# Design review: a nanobody against a bacterial DUF370 protein

The target is a bacterial DUF370 domain-containing protein, and the sequence used here may be a single domain of it.

Target sequence: MFIHIGDDHVIESEDVISIIDCELLSSSSIVEEMIFNQRKNQRVFETPDADAKAIVITKDYIYFSSLSVLTLKKRANMTSTLNKLEDFSEGTVE

Starting nanobody: EVQLVESGGGLVQPGGSLTLSCAASGSTLSNYDVAWYRQAPGKKRELVAGITRNGNPLYADSVKGRFTISRDNAKNSVYLQMNSLRAEDTAVYYCAVHGSGWGPVRHWGQGTLVTVSS

Backbone model:
């Protein structure tokens, strides 16, 4: 199933590994290194105006989106079988 | 408004060294991740090195062990020490300010030319 993530980008919902708020990107050195490595490998899609609110991490690419994490999660959850997002979220709660 | 001015470019022989500087005005760099990019003739602009606002350096594979990035927040500046230079390092080098966590580039410098030639 395909979902729109803004800026004319469409991705398969099953490829989504994580959706992270851009305000949280500097809270983990592992996330910072991953983003840097994807940038050096030219696997990053930007928003046109640098007004990113969220980052969508997939298997091969990362996408900055002007849409909020809440909006993106709602679109990903429209497949009704994305209980794996709840399991991932519960696994990071403690 | 943030303005970035690169300096230190020039002509150098293979095996030589140069230090590039990026000085900011209009805002402090201490809250930003800063990177050096380069663009060789006929090629796309590529990421070379970055340093997080907390001082953690990161490098492209092609420059690891040869280049060192550093920051001096008191001078509102970032530096790129380039050692063991090769012809492939010839490019215009650009300083860039990113949002936190290597978010999108907010500001670009004008560039400084580095030429590595016998």
């Amino acid at each position: 199933m395909f979902i729109h993530i803004g800026d004319d980008h469409v991705i398969e919902s099953e490829d989504v590994i994580s959706i992270i708020d851009c305000e949280l990107l500097s809270s983990s050195s592992i996330v910072e290194e991953m983003i840097f490595n994807q940038r050096k490998n030219q696997r990053v899609f930007e928003t046109p105006d640098a007004d990113a609110k969220a980052i969508v991490i997939t298997k091969d690419y990362i996408y900055f989106s002007s849409l909020s994490v809440l909006t993106l999660k709602k679109r990903a959850n429209m497949t009704s079988t994305l209980n794996k997002l709840e399991d991932f979220s519960e696994g990071t709660v403690e | 408004e943030v303005q970035l001015v690169e300096s230190g470019g020039g002509l150098v022989q293979p095996g030589g060294s140069l230090t590039l500087s990026c000085a900011a005005s209009g805002s402090t760099l201490s809250n930003y991740d800063v990177a050096w990019y380069r663009q060789a003739p006929g090629k796309k602009r590529e990421l070379v090195a970055g340093i997080t606002r907390n001082g953690n350096p990161l490098y492209a594979d092609s420059v690891k062990g040869r280049f060192t990035i550093s920051r001096d927040n008191a001078k509102n500046s970032v530096y790129l020490q380039m050692n063991s230079l090769r012809a492939e390092d010839t490019a215009v080098y650009y300083c860039a300010v990113h949002g936190s966590g290597w978010g999108p580039v907010r500001h670009w410098g004008q560039g400084t030319l580095v030429t590595v030639s016998s």

The site combines helical target residues, including E32, E33, I35, F36, R39 and K40, with loop residues such as A50 and A52 and the strand residue F64. Numbering runs sequentially along each chain and follows no antibody scheme. Every structure and binding verdict here comes from computation, not experiment.

In the starting model, the binder's framework L47 rests on target F36, R39 and K40, and its D61 forms a salt bridge with that lysine. CDR2 lays L58 against target E33 and F36. In CDR3, H98 meets target R39, W102 covers target E32, I35 and F36, and P104 sits against target A50, A52 and F64. Each trial is compared with the template, meaning the best design so far.

## CDR3 and CDR2 at the target's loop and helix

Trial 1 makes the CDR3 substitution P104E, which is predicted to impair binding severely. The proline lies against target A50, A52 and F64, whereas the glutamate variant cannot be placed reliably. A charged, flexible side chain probably suits this nonpolar patch less well than a compact ring.

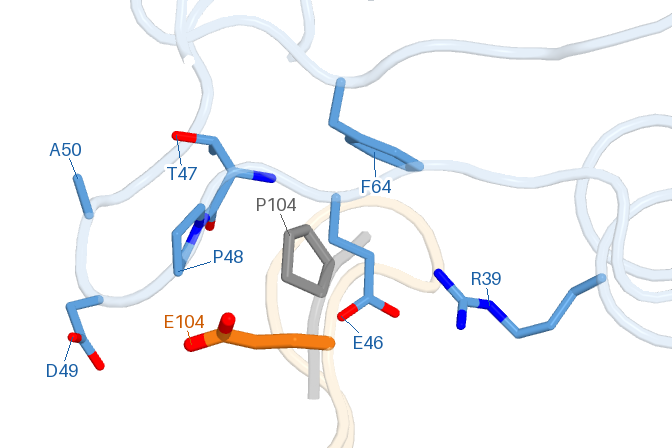
P104E near target R39, E46, A50 and F64, with the old side chain gray, the new one orange and target residues blue. Dashes in these pictures mark polar contacts in a single prediction; the text goes by what most predictions agree on, which may be fewer bonds.

Trial 2 introduces G50M in CDR2, and predicted affinity decreases. The glycine grazes target F36, while the methionine only brushes target R39 in a shifted pose. The framework gains contacts with target Q42, F45 and E46, but binder L47 leaves target F36 and K40, apparently a poor exchange.

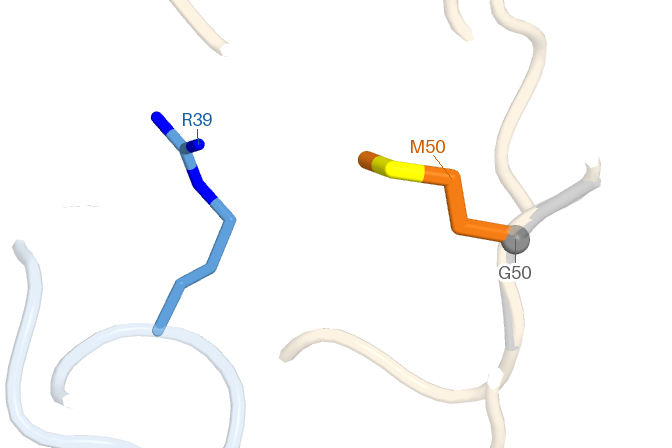
G50M beside target R39, with the old binder laid onto the new pose.

In trial 3, L58I in CDR2 gives a poorer predicted binder. Leucine rests on target E33 and F36, and with isoleucine no dependable complex emerges. The two are similarly hydrophobic, so branching closer to the backbone may spoil the fit.

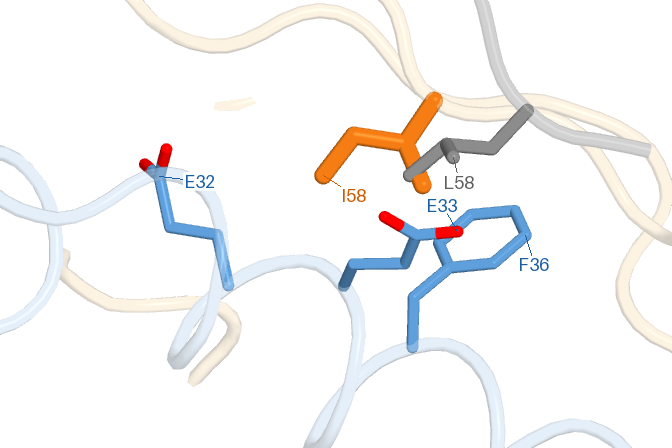
L58I with target E32, E33 and F36.

Trial 4, G50Y, is computed to be strongly unfavorable. The glycine's light touch on target F36 gives way to an uncertain placement of the whole binder. Together with the methionine result, this suggests there is little room for a large side chain here.

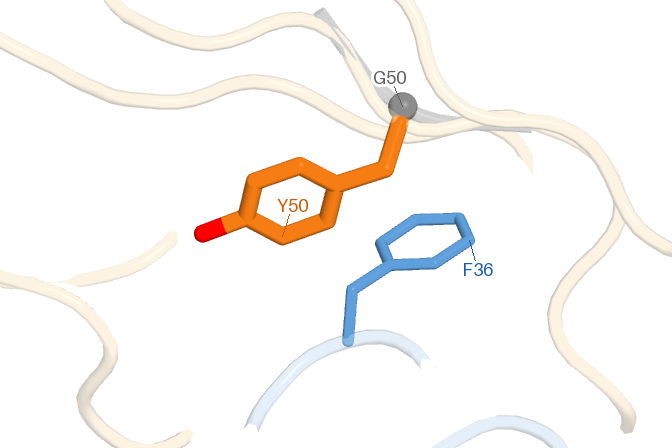
G50Y beside target F36, with the variant laid onto the earlier design's pose.

## CDR3 and its surroundings near target F36 and R39

Trial 5 places G101M in CDR3 and is predicted to improve binding. Glycine only skims target L25, S26, E32 and I35, whereas methionine lies against target F36 and makes a backbone hydrogen bond to target R39. A flexible nonpolar chain is a plausible partner for that aromatic ring.

The pose also moves. Binder Y37 gains target R39 and E46, and binder D33 escapes the like charge of target E32, while binder L47 loses target F36 and binder D61 loses its salt bridge. The benefit may therefore reflect the whole rearrangement. G101M enters the template.

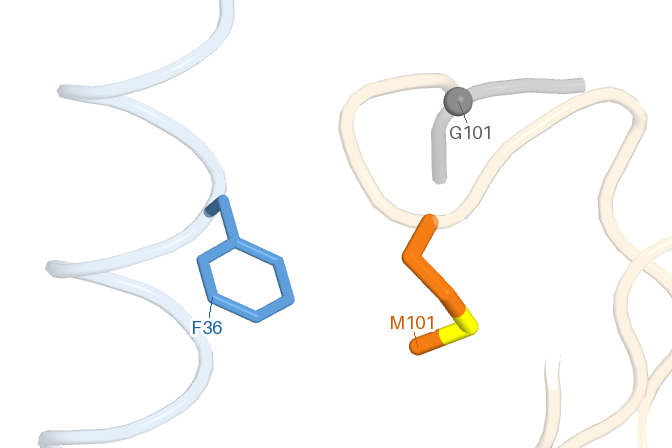
G101M beside target F36, with the old binder laid onto the new pose.

With V105L in trial 6, predicted affinity decreases sharply. The valine has only marginal contact with target R39, E46 and A50, yet the leucine variant finds no convincing pose. These contacts do not explain so large a loss.

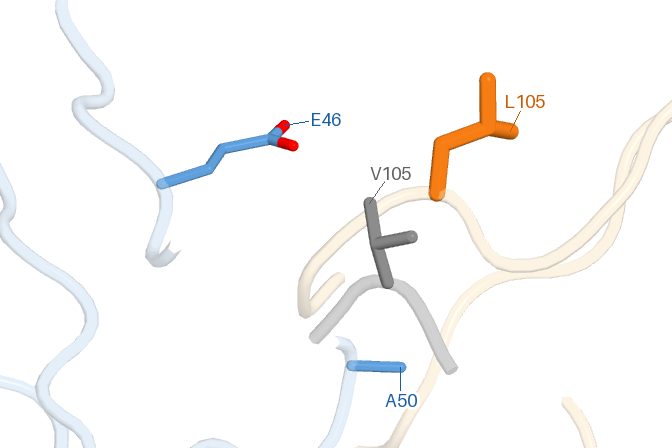
V105L with target E46 and A50.

Trial 7 combines L58Y in CDR2 with P104G, producing a much poorer predicted binder. In the template, L58 meets target F36 and P104 meets target C22 and F64; the variant's position is unresolved. Either a bulkier residue at the helix or a looser CDR3 could be responsible.

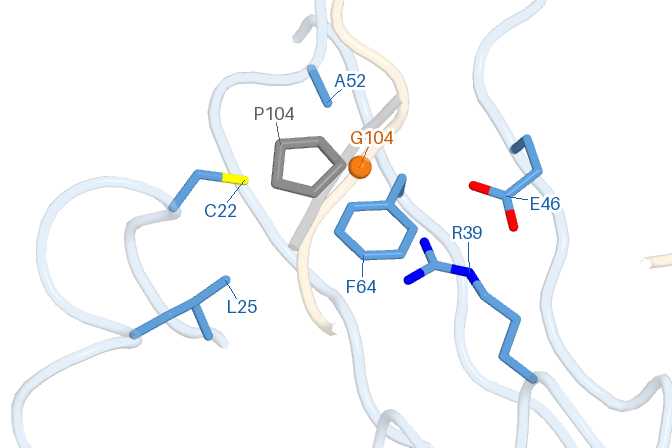
P104G near target C22, A52 and F64, with the variant laid onto the earlier design's pose.

Trial 8 pairs T28S in CDR1 with V105P and is predicted to impair binding greatly. T28 has no persistent target contact, V105 lightly touches target R39, E46 and A50, and the variant yields no trustworthy complex. Proline might distort CDR3, but its effect is not isolated.

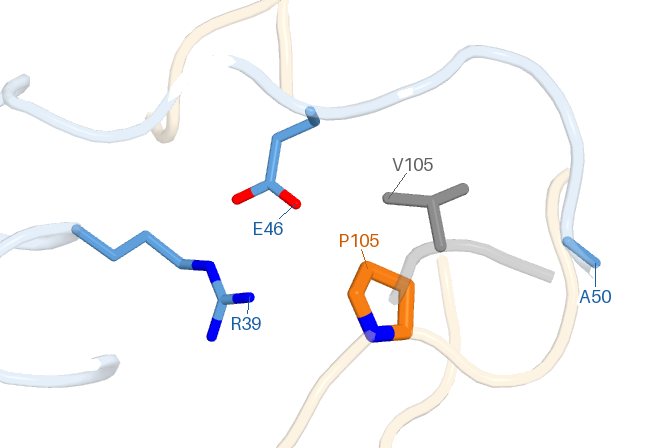
V105P with target R39, E46 and A50.

In trial 9, G103R is computed to be favorable. The glycine's backbone hydrogen bond to target R39 survives, and arginine adds a salt bridge with target D49 and a hydrogen bond to that residue's backbone. A long cationic side chain seems well matched to this acidic surface.

The pose shifts again, restoring binder L47 to target F36 and binder L58 to target E33. Binder Y37 gives up target R39 and E46, and binder D33 is once more near target E32. G103R joins G101M in the template.

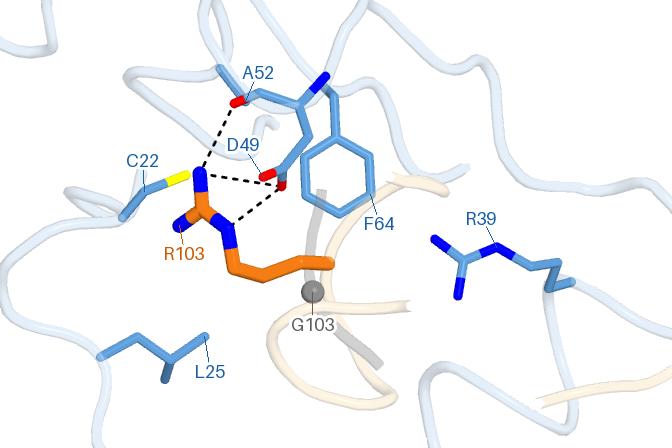
G103R with target C22, L25, R39, D49, A52 and F64.

Trial 10 makes N54S in CDR2 and S100P in CDR3, and predicted affinity decreases steeply. Position 54 has no lasting contact before or after, while position 100 loses a faint one with target S27. Binder M101 trades target F36 and its hydrogen bond to target R39 for target V31, and binder W102 leaves target C22. Proline may be reshaping the loop, though N54S could also contribute.

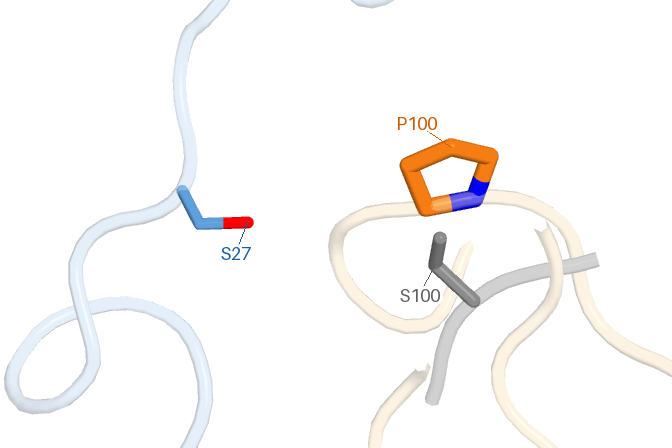
S100P beside target S27.

H98E, in trial 11, gives a far poorer predicted binder. Histidine sits just within reach of target R39, and although glutamate could in principle pair with that arginine, the model settles on no reliable arrangement. The site's many acidic residues may disfavor a negative charge at this position.

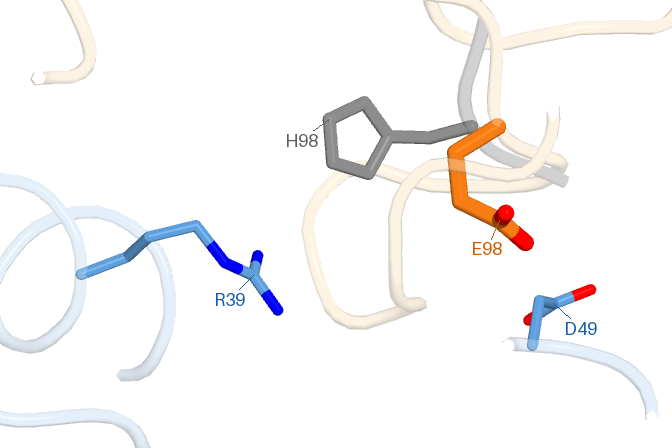
H98E near target R39 and D49, with the variant laid onto the earlier design's pose.

## The CDR3 tip against the target helices

Trial 12 combines G99D with the reversion M101G, and predicted affinity increases. Position 99 goes from no stable contact to a light touch on target A50. Position 101 surrenders its packing against target E32 and F36 and its backbone hydrogen bond to target R39, and again only skims the helices.

Meanwhile binder W102 exchanges target C22 and L25 for F36, binder H98 settles against target R39, and binder R103 gains target C22. Removing methionine may free the phenylalanine for tryptophan, but neither substitution can be credited alone. Both are carried forward.

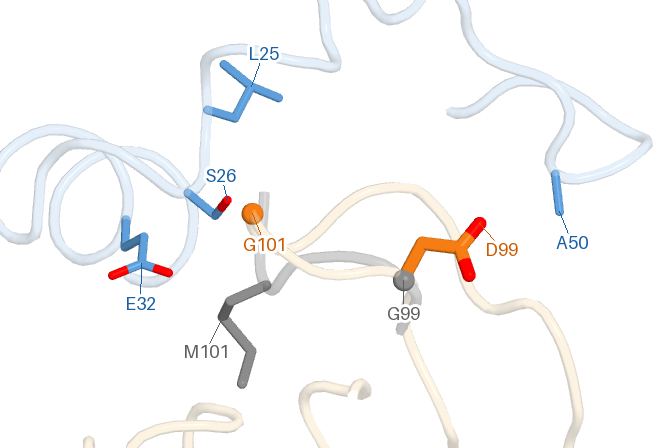
M101G and G99D near target L25, S26, E32 and A50, with the old binder laid onto the new pose.

Trial 13, W102D with V105W, is computed to be highly unfavorable. W102 spans target E32, I35 and F36 and makes a backbone hydrogen bond to target R39, whereas V105 merely grazes target A50. The variant has no credible placement. Replacing a broad aromatic surface with a small acid is a likely cause, although added bulk at 105 may also matter.

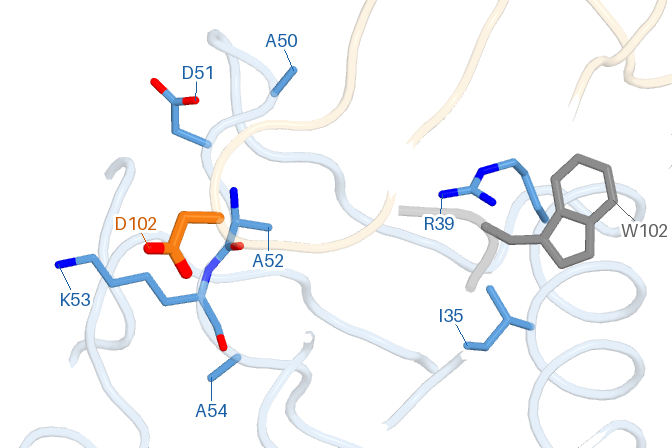
W102D near target I35, R39, D51 and A52, with the variant laid onto the earlier design's pose.

In trial 14, G101R is predicted to impair binding markedly. Where glycine brushes target L25, S26, E32 and I35, arginine presses against E32 and forms a salt bridge with it. However, the pose moves: the framework gains target Q42 and F45, binder L58 loses target E33, and binder D61 loses target K40. The new ion pair apparently fails to repay that displacement.

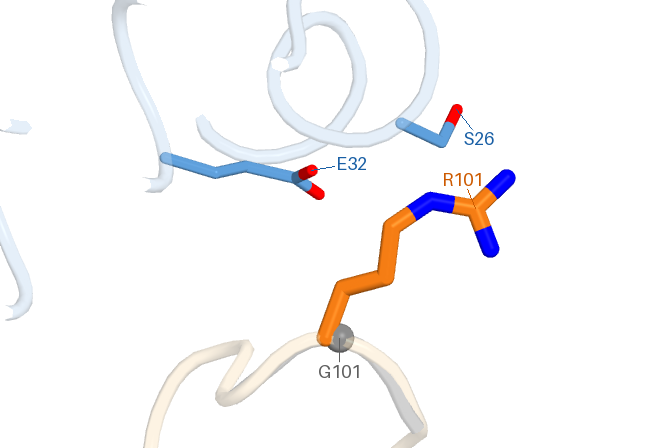
G101R near target S26 and E32, with the old binder laid onto the new pose.

## CDR3 between the target's loop and acidic helical residues

Trial 15 introduces P104R, and predicted affinity decreases. Proline's packing against target E46, A52 and F64 is replaced by a salt bridge with target D51. Binder A60 and R103 pick up contacts too, but the ring's fit or rigidity seems to be worth more.

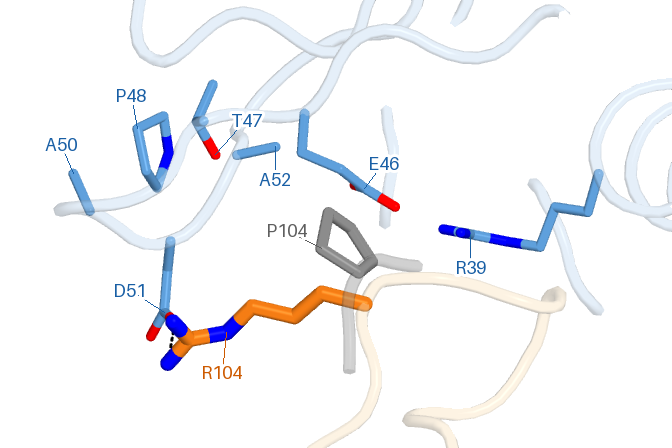
P104R with target E46, A50, D51 and A52.

Trial 16, P104Y, yields a much poorer predicted binder. With tyrosine replacing the proline that sits on target E46, A52 and F64, the complex is no longer well defined. An aromatic ring is evidently no substitute, which suggests that compact shape or backbone restraint matters here.

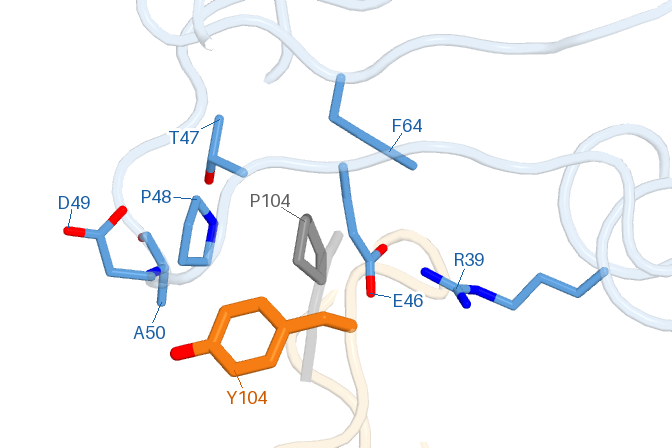
P104Y with target R39, E46, A50 and F64.

V105F, in trial 17, is computed to be unfavorable. Both side chains scarcely reach target A50, and binder A60 gains contact with target K40, so the contacts leave the loss unexplained. Leucine fares worse on an earlier template, making a simple size rule doubtful.

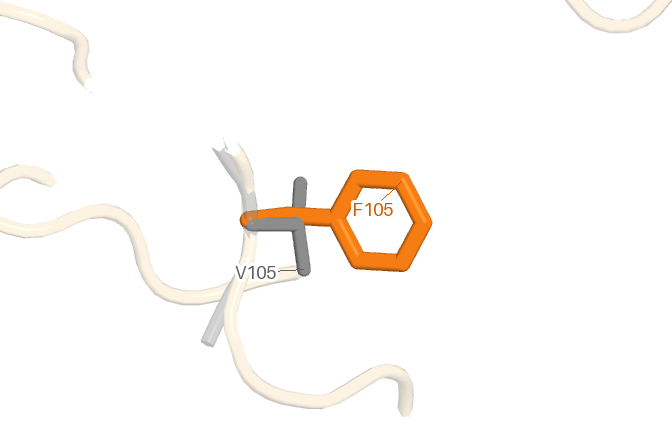
V105F, with no target residue close enough to be drawn.

Trial 18 makes R103T, which is predicted to impair binding severely. In this template, arginine lies along target C22 and forms a salt bridge with target E23; the threonine variant cannot be positioned with confidence. Lost reach and charge probably contribute. Since earlier templates manage with glycine here, threonine's branching may also strain the loop.

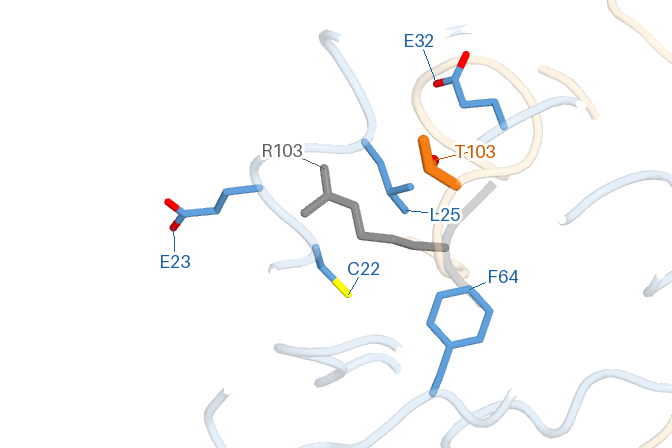
R103T with target C22, E23, L25, E32 and F64.

Trial 19 pairs G101D with R106K, and predicted affinity decreases greatly. G101 lightly contacts target L25, S26, E32 and I35, while R106 skims target A50 and D51. The variant's binding mode is uncertain. Aspartate could be repelled by target E32, but the two substitutions are not tested separately.

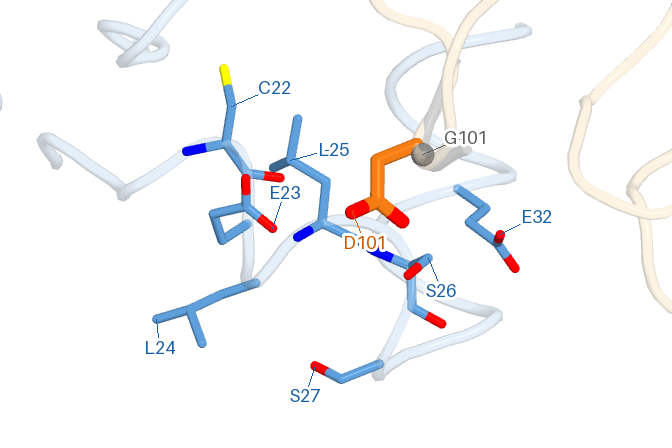
G101D near target E23, L25, S26 and E32, with the variant laid onto the earlier design's pose.

## The whole interface

The best design is the template from trial 12, a far better predicted binder than the starting nanobody. It differs from the start only by G99D and G103R, and its interface is modelled with confidence.

Final sequence: EVQLVESGGGLVQPGGSLTLSCAASGSTLSNYDVAWYRQAPGKKRELVAGITRNGNPLYADSVKGRFTISRDNAKNSVYLQMNSLRAEDTAVYYCAVHDSGWRPVRHWGQGTLVTVSS

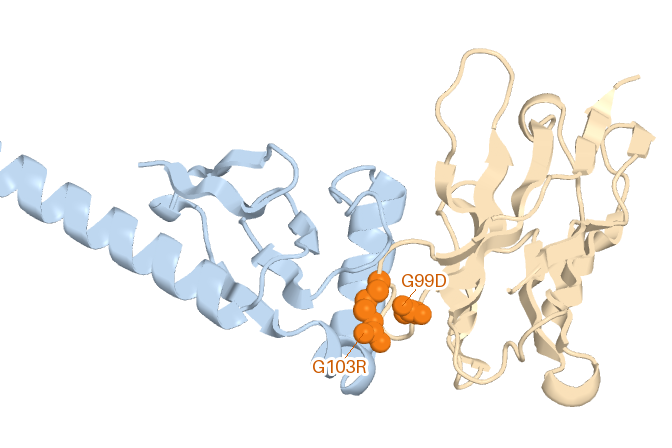
The final complex, with the target pale blue, the binder pale orange and side chains that differ from the start as orange spheres.

The predictions favor a binder that covers the helix around target F36 with nonpolar side chains: leucines at 47 and 58, and tryptophan at 102. Around them, binder H98 rests on target R39, binder D61 pairs with target K40, and binder R53 hydrogen-bonds to target S26. The roles of binder L47, R53 and D61 are inferred from contacts alone.

In CDR3, the predictions favor a long positive side chain at 103, reaching target C22 and E23, and a compact proline at 104 against target E46, A52 and F64. With R103 present, they prefer glycine at 101 together with aspartate at 99, although methionine at 101 helps in the starting context.

They disfavor bulk at binder position 50, isoleucine at 58, glutamate at 98, arginine and possibly aspartate at 101, threonine at 103, and every tested replacement of P104 or V105. A new salt bridge is not enough to raise predicted affinity here, and appears to be a poor trade when it costs established packing.